Engineer: The target is a histidine-containing phosphotransfer protein from Mesangiospermae, possibly a single domain of it: MESDRLQKLYIDFASVVFREGFLDNQYTQLQQLQDESEPKFVLQVGTLFLEDSGKLINGLRSILDQQDVDFEKLDACVRKLMGSSASIGARRVKNVCMAFHNSCKKGSKEGCLKCLQQVAQEYLLVKRKLETLFKLETQILAAGGSVPLLSQ

The starting minibinder is: DDDDDDDDDDKKDKLLKELQKYKNKYILLSAAGDGGPDKSVKKLLRELWILLAFLFADDDDDDSELMDELKEKLEELARMVGKMKEKAKQ

In silico complex, binder last:
Amino acid sequence: MESDRLQKLYIDFASVVFREGFLDNQYTQLQQLQDESEPKFVLQVGTLFLEDSGKLINGLRSILDQQDVDFEKLDACVRKLMGSSASIGARRVKNVCMAFHNSCKKGSKEGCLKCLQQVAQEYLLVKRKLETLFKLETQILAAGGSVPLLSQ
Amino acid sequence: DDDDDDDDDDKKDKLLKELQKYKNKYILLSAAGDGGPDKSVKKLLRELWILLAFLFADDDDDDSELMDELKEKLEELARMVGKMKEKAKQ
Repeated sequence: MESDRLQKLYIDFASVVFREGFLDNQYTQLQQLQDESEPKFVLQVGTLFLEDSGKLINGLRSILDQQDVDFEKLDACVRKLMGSSASIGARRVKNVCMAFHNSCKKGSKEGCLKCLQQVAQEYLLVKRKLETLFKLETQILAAGGSVPLLSQ
Repeated sequence: DDDDDDDDDDKKDKLLKELQKYKNKYILLSAAGDGGPDKSVKKLLRELWILLAFLFADDDDDDSELMDELKEKLEELARMVGKMKEKAKQ
């Protein structure tokens, strides 16, 4: 069965994503809010996260490019990204945001630049993972199957 | 402690924590239920999660309307989860 094959691929891929900490149990809990009436709810929330996080990271880059870095403005942007990451379960991005927040509090431009590099890298990694998950979810639905609830 | 400032991001974090609280109650009550959870509660939770995602990502400085809408929907969610809890006792 095509949907059974796709579901197995989805479970196998997702197990690696969770094991490596790209996503945490918050993602699974969001899947529990998904049903036949809204089968793409998690995809919708994840897509919002990716679009807005990309903008936030560009904002962080712009603030850090200033002659005089506004660390309060930088920290506000970091906290937005941290909250968005926590809401979808993007654990690795959230963890870098926590370190980034600490560098903002210290007023350490060098620390913030390091954290910017790390958060940009982690964002791209989780983006690729989520895009693969959403592609498989869309293919499962198109094949008449249901998206499996992932376990940790 | 430097985290005691009551700015817009602190209010957003409090809203996230409150929404997570009711999400957790819903999941627990739904696991105990036989006929499945109240679809109205699940729908409201989805709406709140989308609004929260917009609130964290909003580029517009006028977050007050989203915050007010979130607070109103959280009050409704609290009432509906309360009804779920009373129904589970029967």

Analyst: All structures here are modelled, so every binding effect is a prediction, not a measurement.

Engineer: The first trial is K42V. In the binder's second helix, K42 rests against target L33 and forms a salt bridge with D35 in a target loop. Is the variant predicted to bind more tightly or more loosely than the start?

Analyst: More loosely. The model cannot place it reliably, so its contacts are unknown. Valine is short and uncharged, so losing the pairing with D35 is a plausible cause. K42 stays.

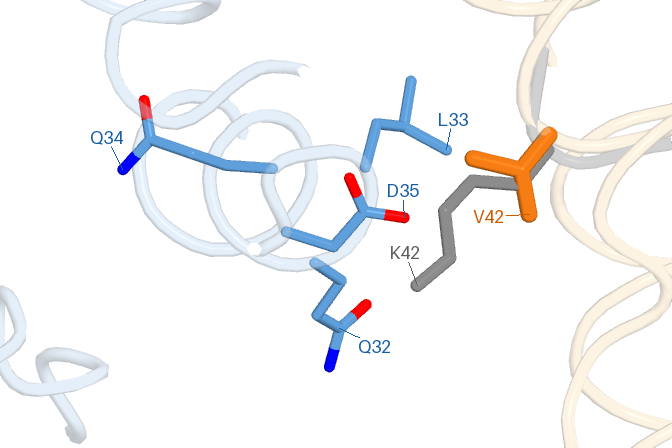
K42V near target Q32, L33, Q34 and D35, with the old side chain in gray, the new one in orange and target residues in blue. The close-ups each come from a single predicted structure, whose polar contacts are dashed; the text counts only contacts that most of the models share.

Engineer: In the binder's first helix, Q20 only grazes target Q26. Does the model favor binding with Q20I?

Analyst: Yes, predicted binding improves. Isoleucine also just grazes Q26, so the contacts don't explain the gain. The Q20I variant becomes the running best.

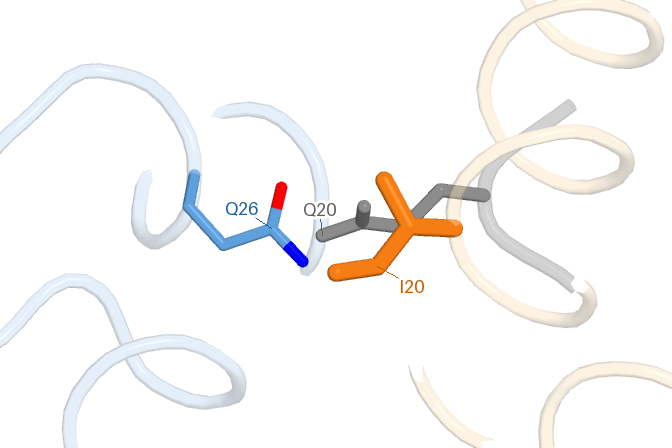
Q20I beside target Q26.

Engineer: A57, in the loop after the binder's second helix, lies against target D52. What would you expect from A57L?

Analyst: Expect roughly unchanged binding. Leucine reaches target E51 as well as D52, and binder D9 picks up target K80. However, binder W49 loses its contact with target Q26 and its hydrogen bond to the backbone of target S87. Gains and losses may cancel, and A57 stays.

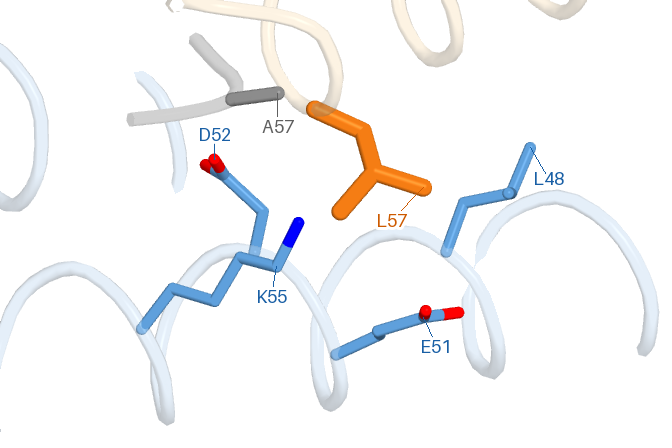
A57L with target L48, E51, D52 and K55.

Engineer: Y26, in the binder's first helix, leans on target L33. Is Y26E predicted to be tighter or looser than the running best?

Analyst: Much looser. Glutamate makes no lasting contact with the target. Binder K23 also loses its hydrogen bond to target Q26, and W49 loses target V45 and the S87 hydrogen bond. An aromatic ring can cover a greasy leucine, whereas a carboxylate prefers water, which probably explains the drop. Y26 is kept.

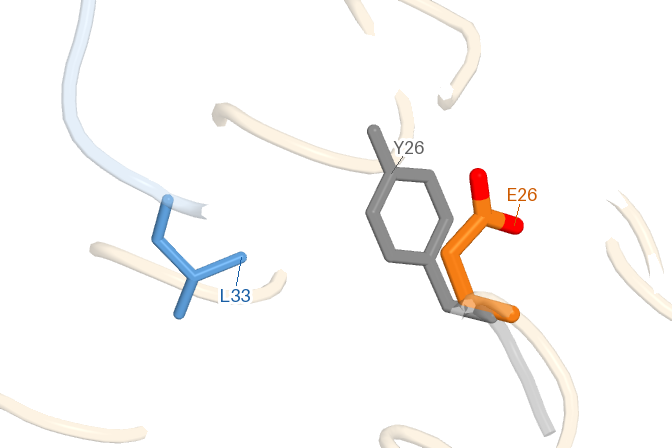
Y26E beside target L33.

Engineer: Back at binder K42, with its contacts to target L33 and D35, does K42Y improve predicted binding?

Analyst: No, it is far worse, and again the modelled placement is too uncertain to read contacts from. A small and a large neutral residue both fall short, which suggests that the positive charge matters. The lysine remains.

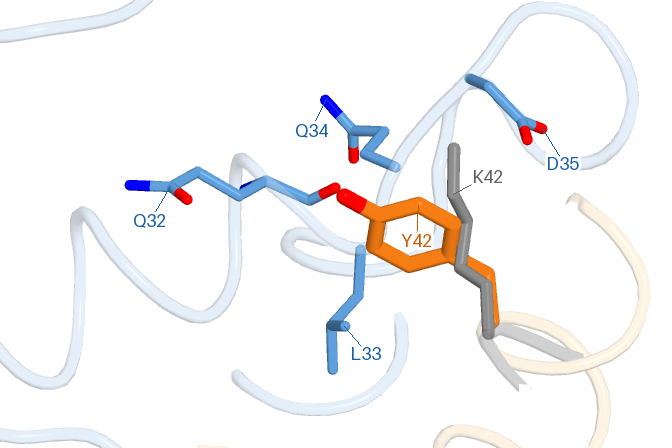
K42Y, laid onto the earlier design's pose, near target Q32, L33, Q34 and D35.

Engineer: Binder I20 brushes target Q26. What would you expect with I20T?

Analyst: Expect about the same binding. Threonine brushes Q26 just as lightly. Since a smaller, more polar residue does as well, the earlier gain probably doesn't depend on a large hydrophobic side chain. I20 carries on.

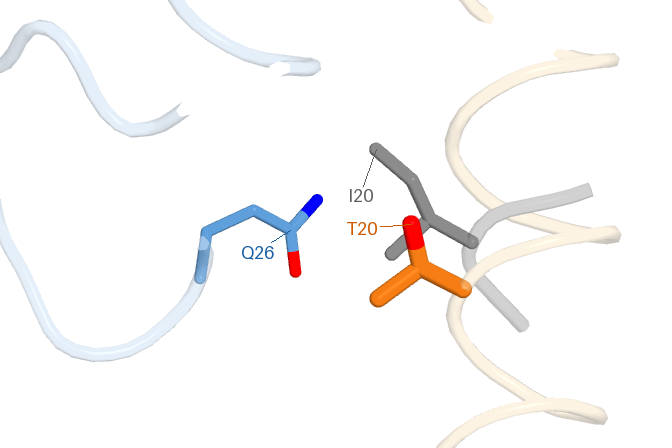
I20T beside target Q26.

Engineer: L16, in the binder's first helix, sits against G83 and S87 on a target helix. Does L16G come out tighter or looser in the prediction?

Analyst: Looser. Glycine has no consistent contact there, and binder W49 loses target Q26. The small target residues leave room for a side chain that glycine cannot supply, and glycine may also weaken the helix. L16 stays.

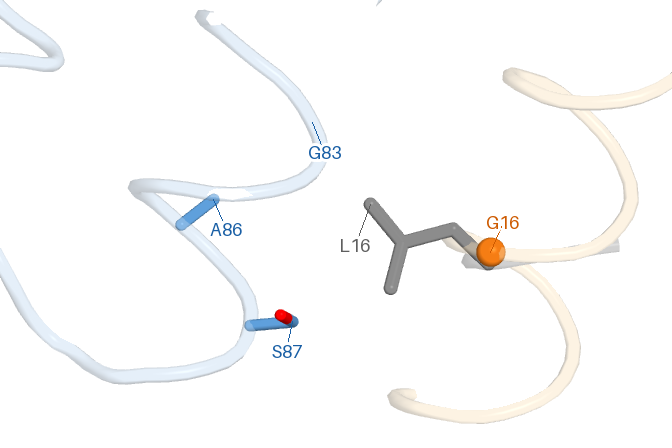
L16G with target G83, A86 and S87.

Engineer: Is predicted binding any better than the running best with L16A, replacing that same leucine against target G83 and S87?

Analyst: No, worse. Alanine also fails to hold contact with the target. Because alanine suits helices well, the missing bulk is the likelier explanation for both mutations. The leucine is retained.

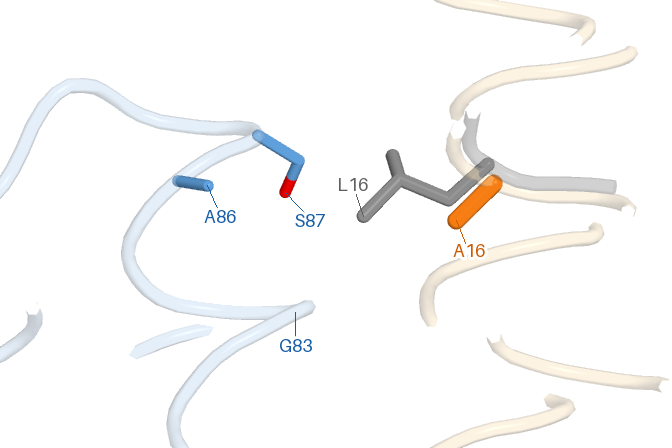
L16A with target G83, A86 and S87.

Engineer: L45, in the binder's second helix, touches target L33. What would you expect from L45M?

Analyst: Expect much weaker binding. Methionine still touches L33, but far away binder D7 and D10 lose their salt bridges to target R79, and D9 loses target A76. The longer, more flexible side chain may shift how the binder sits, though the local contact doesn't explain a drop this large. L45 stays.

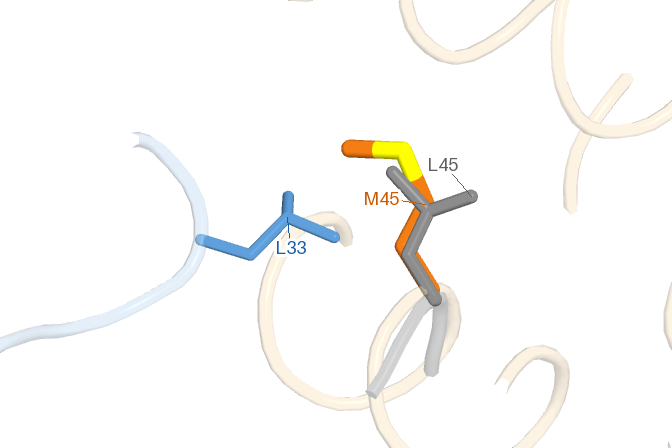
L45M beside target L33.

Engineer: N24, in the binder's first helix, only skims target Q29. Is the N24S variant modelled as a tighter or a looser binder?

Analyst: Tighter. Serine also skims Q29 in this model, and binder W49 loses target Q26, so the contacts offer no clear reason. N24S joins Q20I in the running best.

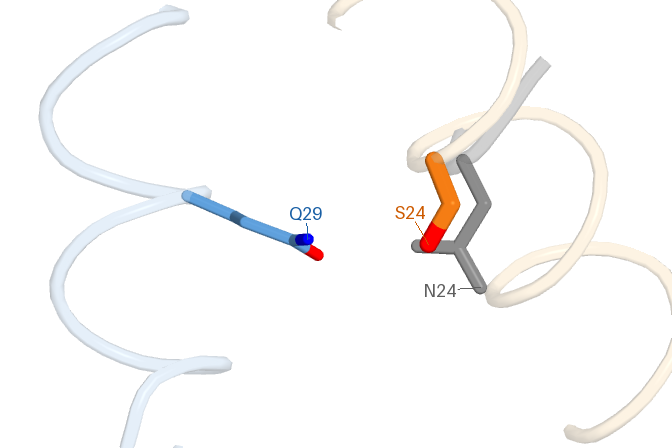
N24S beside target Q29.

Engineer: In this background, binder A57 has only faint contact with target D52 and K80. Does A57L help predicted binding now?

Analyst: No, it makes it worse. Leucine meets target E51, D52 and K55, while binder K23 gains target L33 and F54 gains target L48. But W49 again loses its S87 hydrogen bond, and binder F56 comes away from target K80 and G83. Leucine seems a poor match for charged neighbors, and on neither background does it pay for what it disturbs. A57 remains.

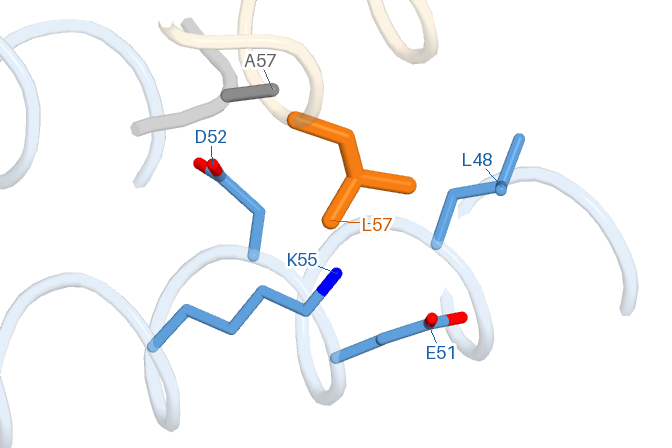
A57L with target L48, E51, D52 and K55.

Engineer: F56, at the end of the binder's second helix, lies across target K80, G83 and S84. What would you expect with F56G?

Analyst: Expect far weaker binding. Glycine hardly reaches target L56 and K80. Binder I50 loses target Q44 and A53 loses target L48, although W49 gains L33 and F54 gains L48. The ring probably fills the shallow space over G83 and steadies this end of the helix. The mutation is dropped.

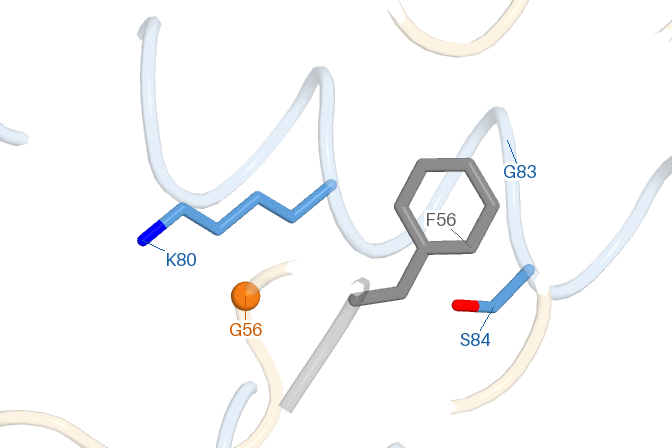
F56G with target K80, G83 and S84.

Engineer: With binder F56 still on target K80, G83 and S84, is F56Y predicted to be tighter or looser?

Analyst: Tighter. Tyrosine covers the same residues, and binder I50 gains target V45. Its hydroxyl may suit the polar surroundings while the ring preserves the fit, though no new hydrogen bond appears. F56Y goes into the running best.

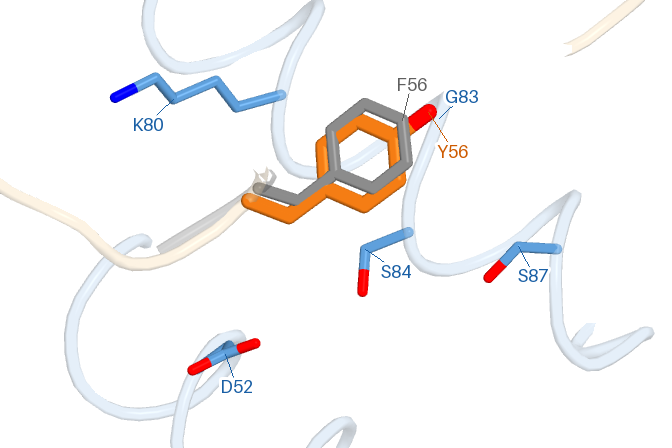
F56Y with target D52, K80, G83, S84 and S87.

Engineer: F54, in the binder's second helix, has no persistent target contact in the running best. Does F54K improve predicted binding?

Analyst: No, it is about the same. Lysine doesn't engage the target either, which probably explains why such a different side chain is tolerated. F54 stays.

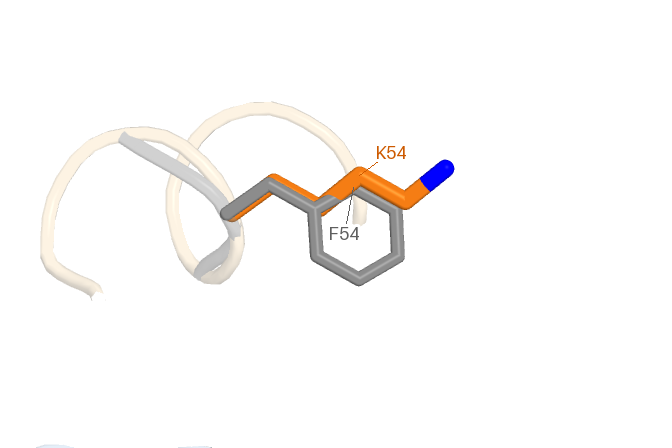
K54 replacing F54 (F54K), with no target residue close enough to draw.

Engineer: K23, in the binder's first helix, hydrogen-bonds to target Q26 and Q29 and rests against Q29 and L30. What would you expect from K23I?

Analyst: Expect much weaker binding. Isoleucine touches target Q29, L30 and L33, but cannot make the hydrogen bonds. Binder W49 gains target Q26 and V45 yet loses its S87 hydrogen bond, while D7 loses R79 and D9 loses A76. Extra nonpolar contact apparently cannot replace lysine's polar tip. K23 is kept.

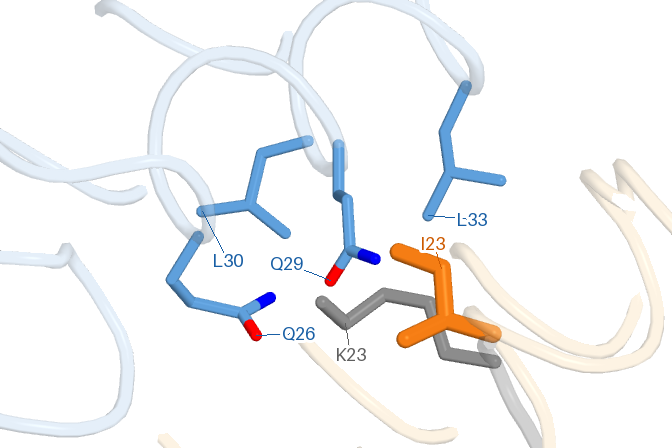
K23I with target Q26, Q29, L30 and L33.

Engineer: Which design comes out best overall?

Analyst: The one carrying Q20I, N24S and F56Y. Its predicted binding is far better than the start's, and its interface is modelled with confidence: DDDDDDDDDDKKDKLLKELIKYKSKYILLSAAGDGGPDKSVKKLLRELWILLAFLYADDDDDDSELMDELKEKLEELARMVGKMKEKAKQ

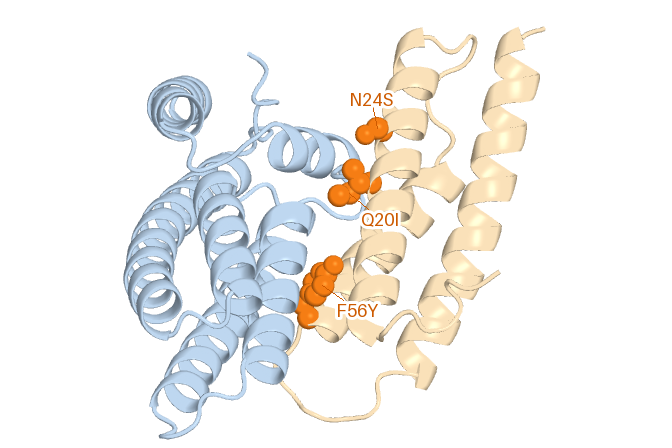
The whole final complex, with the target in pale blue, the binder in pale orange and side chains that differ from the start as orange spheres.

Engineer: What does this target want from a binder?

Analyst: The predictions favor nonpolar cover for target L33, with an aromatic ring at binder position 26 and leucine at 45. They favor lysine at 42 to pair with target D35, and at 23 to hydrogen-bond to the target's glutamines. Around target G83 they favor bulk: leucine at 16 and an aromatic residue at 56, with tyrosine ahead of phenylalanine.

The final model also relies on positions that were never mutated. Binder W49 lies against target L30, F41 and S87, I50 and A53 meet the helix bearing V45 and L48, R46 pairs with D35, and D7, D10 and D13 pair with R79. At the margins, serine is favored at 24, where the final model shows a hydrogen bond to target Q29. Position 20 takes isoleucine or threonine, and 54 tolerates lysine.

The predictions argue against shrinking 16 or 56, replacing either interface lysine at 23 or 42 with a neutral residue, putting an acid at 26, or using methionine at 45. Leucine at 57 shows that touching more of the target need not improve predicted binding.